Student: The target is the large subunit of molybdopterin synthase from Clostridiales Family XVII. Incertae Sedis.

Target sequence: MKRYALVREPIRVEACLEDIQDPACGGQALFLGTVRNEFEGRPTRGLFYDAYPALAEKELARIGAELEAEFGVRNWVLVHRVGELAVGEVSVVVAVSAPHREAAFAACRAGIDRIKARVPIWKKELWADGGARWHDEPPAR

Starting minibinder sequence: MESDEEKLEDVLFRFKKFNKQFKNILKGAIKSGASGETFKELLKDYKEISDNFTSEIERLLKKIL

Backbone model:
Amino acid sequence: MKRYALVREPIRVEACLEDIQDPACGGQALFLGTVRNEFEGRPTRGLFYDAYPALAEKELARIGAELEAEFGVRNWVLVHRVGELAVGEVSVVVAVSAPHREAAFAACRAGIDRIKARVPIWKKELWADGGARWHDEPPAR
Amino acid sequence: MESDEEKLEDVLFRFKKFNKQFKNILKGAIKSGASGETFKELLKDYKEISDNFTSEIERLLKKIL
């Protein structure tokens, strides 16, 4: 299966794995981005993700097509969650299957790198003390 | 609790981030040999999003001034 989405509900990770099952594929790779409990030593209670949905979805689709053309993956799932996420929740899934493991690993790595570089999604750190800061540039230090 | 000036800095930061992301989108489309129609659609998306940023900046400046 080939699927991309922005979702507001918790990502169903096992469904993403089911979607890439293929008898012709002996290699599968999965990347999970999860919400950490700190940023630069400062405790956090979660993250907020915002996006431009129409462009984000188009770009997820283009990335999926690139993974097929460049690495020969047969199935791919690219799902990003938006809205407020608590610590430990999954923010992004990249799942791919290919005939062999080398292509699966390479495509999975390229998939997450391209999502972070190109998809118009931003995250805001939610501090444990109630403040917030947008994160996607290095702190001014 | 954000001041209008802090909101303006936030909008400018997000606009800068968006322009960096869009540069990478264009680089990817060029590398993959995308069609002229694809670039027209990308430029339409860019214009719409940039207009939204510009409108937000104007709204905040009116509140500050």

Tutor: The structures here are modeled, so every binding effect is a prediction rather than a measurement.

Student: What happens if the binder changes lysine 17 to leucine, asparagine 24 to glycine and isoleucine 49 to leucine?

Tutor: That mutant is expected to reduce affinity. Originally, Lys17 rests on target Trp122, Asn24 hydrogen-bonds to the backbone of target Ala117, and Ile49 meets target Tyr52 and Leu55. The mutant cannot be placed reliably, and no single substitution can be blamed. The starting design remains the reference, the best so far, on which each mutant is built.

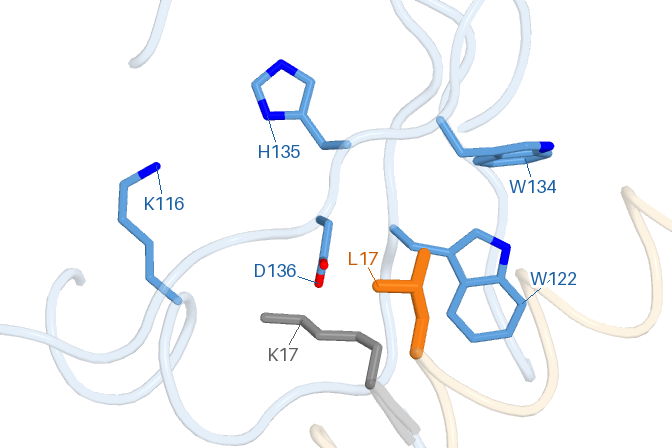
Lysine 17 to leucine, with the old side chain gray, the new one orange, and target residues, including Trp122 and Trp134, blue. The close-ups each come from a single predicted structure, whose polar contacts are dashed; the text goes by what most predictions agree on, which may be fewer bonds.

Student: What about phenylalanine 13 to isoleucine with isoleucine 25 to arginine?

Tutor: This pair is expected to enhance affinity, and both enter the reference. On the first helix, position 13 trades target Trp134 and Glu137 for Asp136. Arg25 gives up target Leu55, keeps Glu59 and Arg118, and adds a hydrogen bond to the Arg118 backbone. A long, positive donor plausibly suits that polar patch, though either substitution could be responsible.

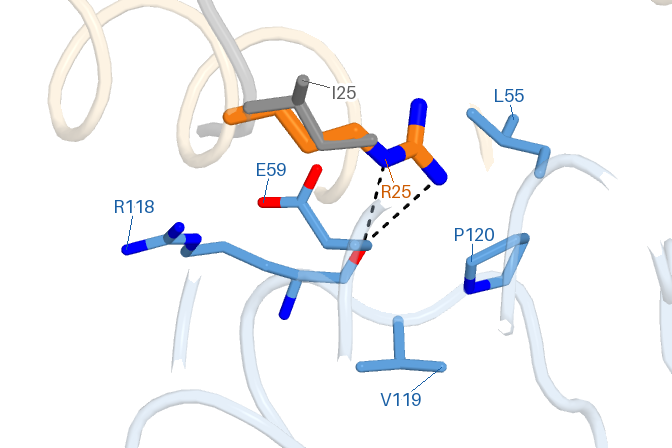
Isoleucine 25 to arginine, beside target Leu55, Glu59 and Arg118.

Student: And lysine 16 to tyrosine, aspartate 45 to leucine and phenylalanine 53 to glutamate?

Tutor: Together they are expected to reduce affinity sharply. In the reference, Asp45 on the second helix touches target Leu55 and forms a salt bridge with Lys58, while the other two only graze the target. Leucine cannot keep that charge pair, which may matter, but the mutant has no dependable pose to inspect.

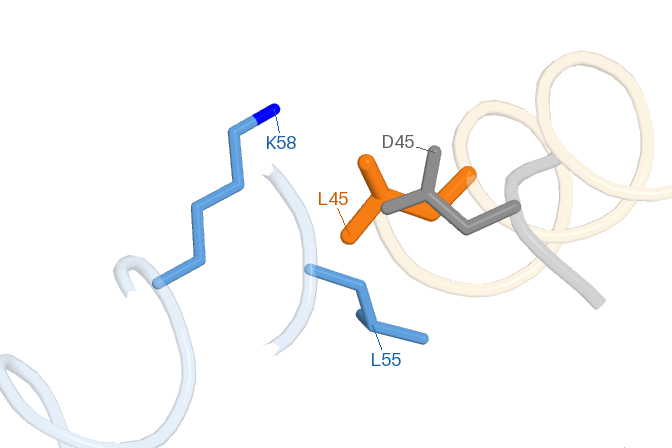
Aspartate 45 to leucine, near target Leu55 and Lys58.

Student: How does glutamine 21 to valine fare alongside glutamate 41 to tyrosine?

Tutor: A large reduction in affinity is expected. Gln21 lies against target Arg118 and hydrogen-bonds to the Val119 backbone; Glu41 forms salt bridges with target Lys58 and Arg62. The new arrangement is uncertain, but valine lacks the amide and tyrosine the charge, so either loss could contribute.

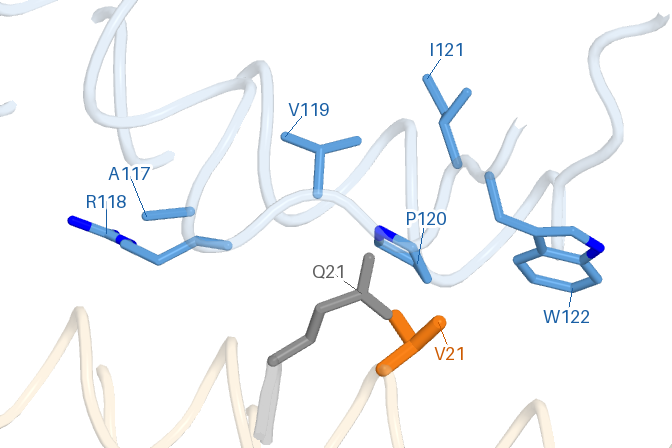
Glutamine 21 to valine, with target Arg118, Val119 and Ile121.

Student: Suppose we change isoleucine 13 to glutamate and asparagine 52 to glutamate.

Tutor: That is expected to reduce affinity. Ile13 leans on target Asp136, whereas Glu13 finds no stable partner, perhaps because like charges repel. Position 52 only brushes target Tyr52 either way. The binder also shifts, with Asp10 and Arg14 coming off target Trp134.

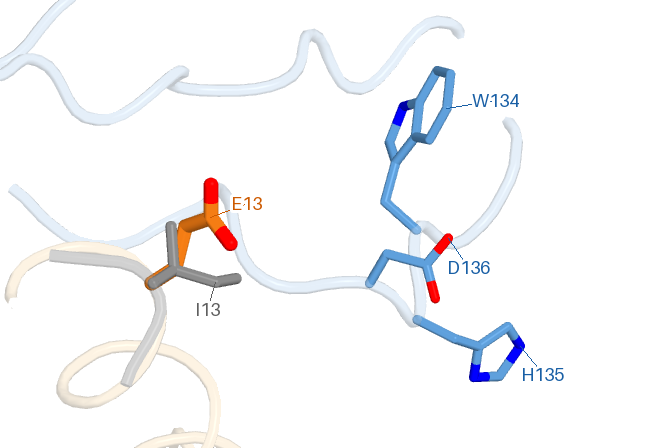
Isoleucine 13 to glutamate, near target Trp134, His135 and Asp136.

Student: What does phenylalanine 53 to glutamine do alone?

Tutor: It is expected to reduce affinity greatly. Phe53 lightly touches target Trp122, while Gln53 hydrogen-bonds to target Tyr52. Other contacts appear, including a salt bridge from Arg14 to target Asp50, but the Arg14 backbone loses its bond to target Trp122, and Glu41 and Leu42 lose packing against target Lys58 and Arg62. The gains apparently cannot offset losing the ring and those contacts.

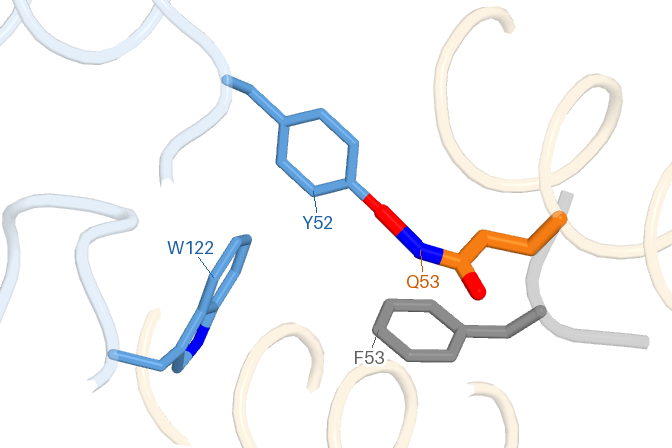
Phenylalanine 53 to glutamine, beside target Tyr52 and Trp122.

Student: How about glutamine 21 to tyrosine, serine 32 to arginine and threonine 38 to asparagine?

Tutor: Expected affinity falls steeply. Ser32 and Thr38 merely skim target Glu66 and Arg62, respectively, whereas Gln21 bonds to the target backbone. A bulky ring at 21 is therefore a reasonable suspect, although the substitutions come together and yield no trustworthy pose.

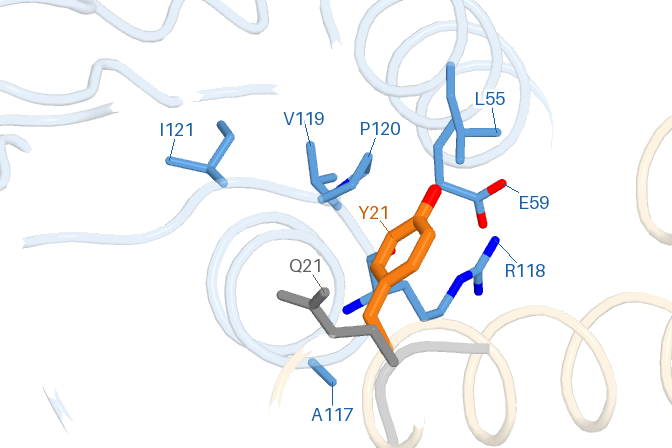
Glutamine 21 to tyrosine, overlaid on the reference pose near target Arg118, Val119 and Pro120.

Student: And glutamine 21 to leucine by itself?

Tutor: This substitution alone is expected to reduce affinity severely. Leucine is close to glutamine in size, but its side chain cannot hydrogen-bond to the backbone of target Val119, and the binder no longer has a clear placement. That suggests the position needs its amide.

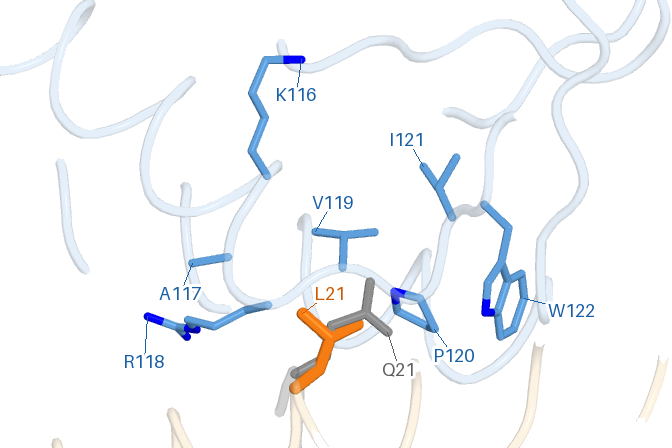
Glutamine 21 to leucine, with target Arg118, Val119 and Trp122.

Student: What follows from arginine 14 to asparagine plus arginine 25 to tyrosine?

Tutor: They are expected to reduce affinity substantially, so the reference stands. Arg14 lies against target Trp122 and Trp134, and Arg25 reaches target Glu59 and Arg118. Asparagine may be too short to cover the tryptophans, and tyrosine lacks arginine's charge and flexibility. Without a reliable pose, both explanations remain tentative.

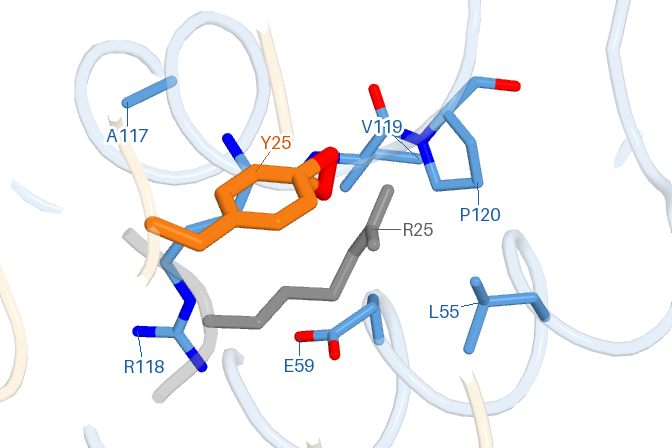
Arginine 25 to tyrosine, near target Glu59 and Arg118.

Student: What about aspartate 10 to glycine?

Tutor: It is expected to enhance affinity, and Gly10 joins the reference. Asp10 sits against target Trp134, which glycine hardly reaches. Less contact does not itself explain a gain; possibly it helps to remove a charge that the ring partly shields from water.

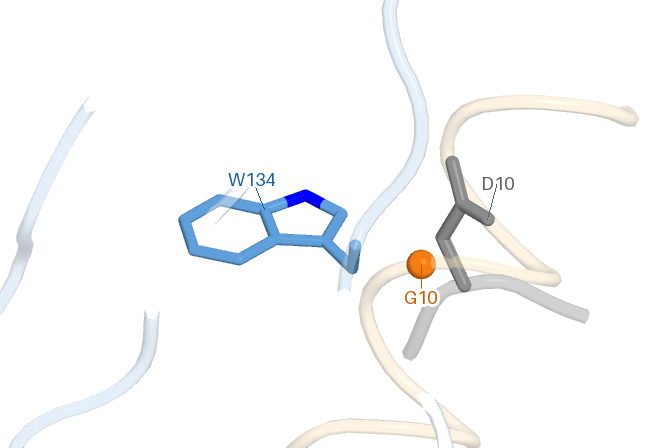
Aspartate 10 to glycine, beside target Trp134.

Student: Then what does glycine 10 to glutamine do?

Tutor: That is expected to reduce affinity, so glycine stays. Gln10 replaces a faint contact with a hydrogen bond to the backbone of target Trp134, but binder Lys16 loses a salt bridge to target Asp136. The new bond may be worth less than the interaction lost nearby.

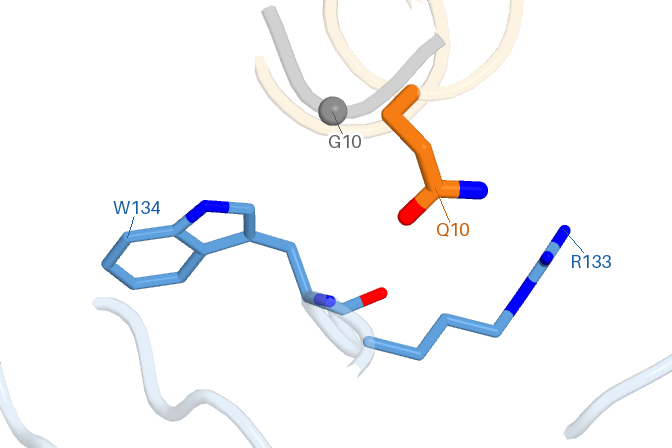
Glycine 10 to glutamine, with target Arg133 and Trp134.

Student: How do lysine 17 to glutamine and glycine 28 to alanine compare?

Tutor: The combination is expected to enhance affinity, and both are carried forward. Lys17 contacts target Trp122 and Pro138; Gln17 keeps the tryptophan and hydrogen-bonds to the backbone of target His135. Ala28 settles against target Arg118, which glycine only grazes, and alanine generally favors helices. Target Trp122 also gains a hydrogen bond from Gln21 while losing one to the Arg14 backbone. Either substitution could supply the benefit.

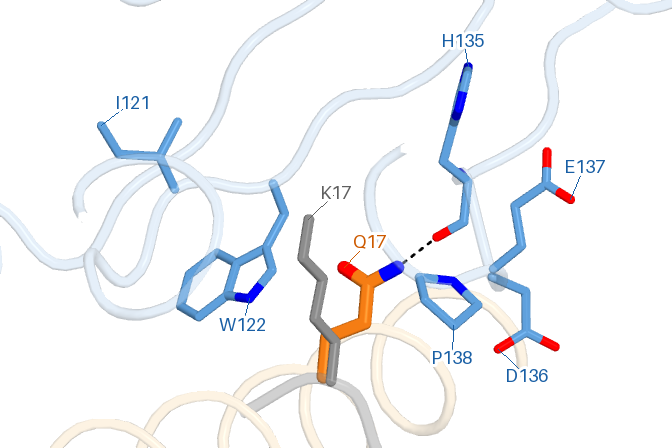
Lysine 17 to glutamine, near target Trp122, His135 and Pro138.

Student: And aspartate 45 to alanine with lysine 47 to glutamate?

Tutor: Reduced affinity is expected. Ala45 loses the salt bridge to target Lys58 and most of the contact with Leu55, while Asn24 stops packing against target Ala117. Position 47 has no lasting target contact in either form, making the loss of Asp45 the likelier cause.

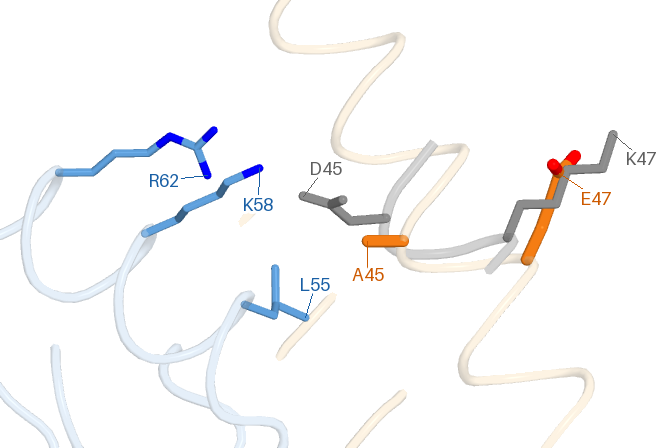
Aspartate 45 to alanine and lysine 47 to glutamate, with target Leu55, Lys58 and Arg62.

Student: What happens with serine 3 to threonine?

Tutor: Affinity is expected to stay about the same, and the reference keeps serine. Neither small, polar residue engages the target from this loop position.

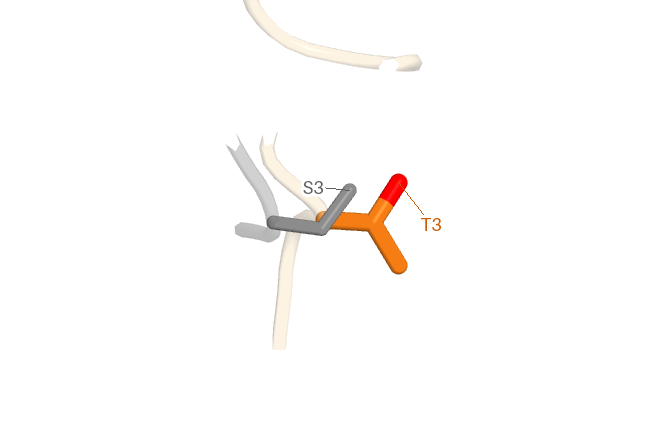
Serine 3 to threonine, with no target residue close enough to show.

Student: What about phenylalanine 53 to glutamine together with arginine 59 to serine?

Tutor: This mutant is expected to reduce affinity. In the current reference, Phe53 rests against target Trp122, and Gln53 exchanges that for a hydrogen bond to target Tyr52. Binder position 59 has no regular partner before or after. As with the single substitution, aromatic packing seems preferable at 53.

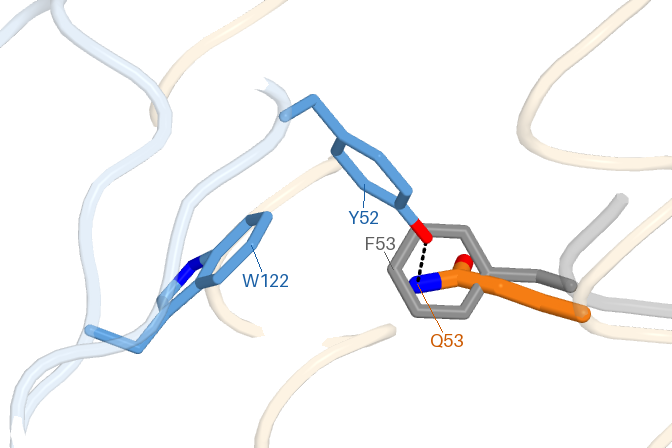
Phenylalanine 53 to glutamine, near target Tyr52 and Trp122.

Student: Suppose we combine phenylalanine 22 to histidine, threonine 54 to leucine and arginine 59 to serine.

Tutor: Those are expected to enhance affinity, and all three enter the reference. None holds a target contact before or after, although binder Leu42 now packs against target Arg62. The effect may be indirect; the contacts do not reveal how it arises.

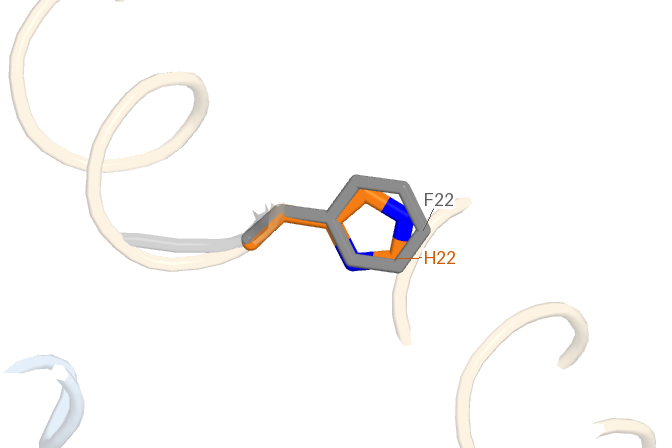
Phenylalanine 22 to histidine, with no target residue near enough to draw.

Student: How about isoleucine 13 to tryptophan with glutamine 21 to valine?

Tutor: They are expected to reduce affinity drastically. Here Ile13 touches target Trp134 and Asp136, while Gln21 hydrogen-bonds to target Trp122 and the backbones of Val119 and Ile121. The mutant's placement is unresolved. Losing those bonds fits the other replacements of Gln21, though tryptophan's bulk at 13 could also contribute.

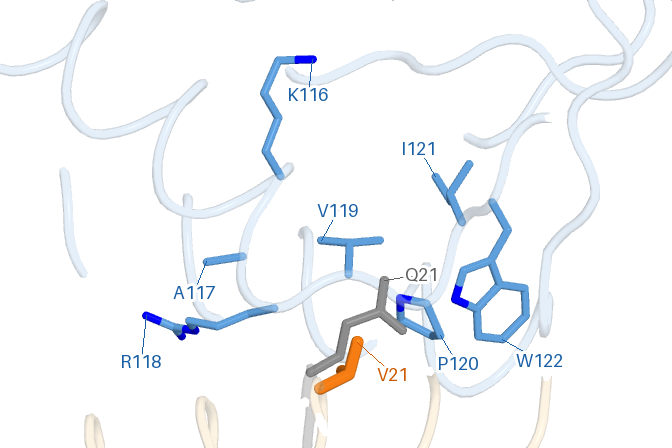
Glutamine 21 to valine, beside target Val119, Ile121 and Trp122.

Student: And lysine 16 to arginine with phenylalanine 53 to glutamine?

Tutor: The pair is expected to reduce affinity, so neither is kept. Arg16 preserves the salt bridge to target Asp136, but Gln53 leaves target Trp122 and scarcely reaches Tyr52. Arg14 also loses its salt bridge to target Asp50, and Gln21 its bond to target Ile121. Earlier mutants point toward position 53 as the cause.

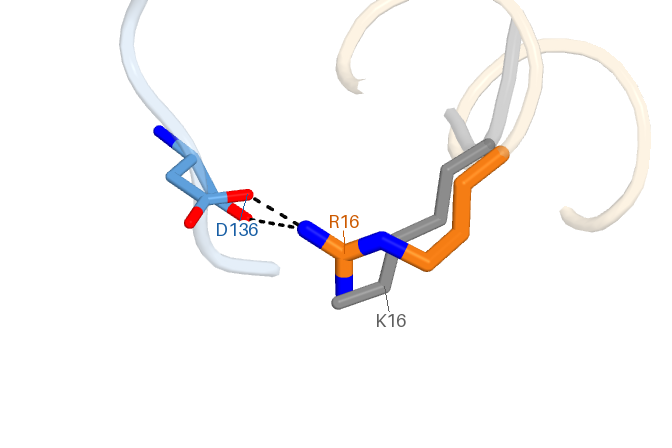
Lysine 16 to arginine, beside target Asp136.

Student: Which design is best overall?

Tutor: The current reference, whose expected affinity is far above that of the start. It carries Gly10, Ile13, Gln17, His22, Arg25, Ala28, Leu54 and Ser59, and its interface is modeled with confidence.

Final sequence: MESDEEKLEGVLIRFKQFNKQHKNRLKAAIKSGASGETFKELLKDYKEISDNFLSEIESLLKKIL

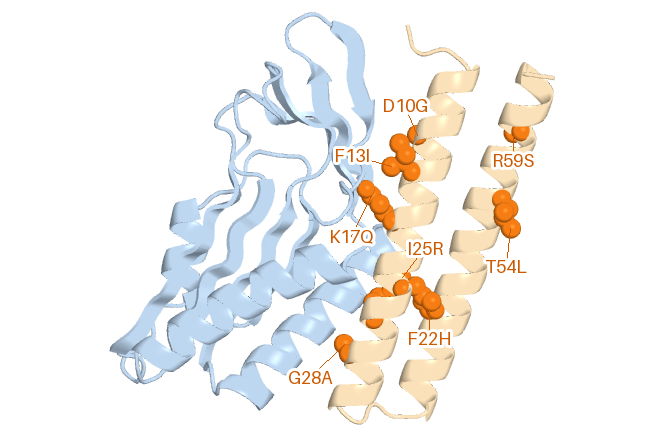
The final complex, with the target pale blue, the binder pale orange, and side chains that differ from the start as orange spheres.

Student: So what does this target want from a binder?

Tutor: The predictions favor a first helix whose polar side chains reach the target's backbone. Gln21 has the strongest support, bonding to target Val119 and Ile121, as well as Trp122. Around it, Gln17, Asn24 and Arg25 reach target His135, Ala117 and Arg118, respectively. Ile13, Arg14 and Phe18 cover the patch formed by target Trp122 and Trp134, with glycine preferred at binder position 10 and a small alanine fitting at 28.

On the second helix, they favor hydrophobic residues: Ile49 against target Tyr52 and Leu55, and aromatic Phe53 against Trp122. Charges are complementary, with Glu41 and Asp45 facing the target's Lys58 and Arg62 patch, and the first helix's Arg14 and Lys16 facing target Asp50 and Asp136.

They disfavor hydrophobic or aromatic replacements at 21 and polar ones at 53. Less certainly, since those substitutions come in combinations, they disfavor an acid at 13, removing the acids at 41 and 45, and replacing the arginines at 14 and 25. An added hydrogen bond is best judged alongside the packing and charge pairs it displaces.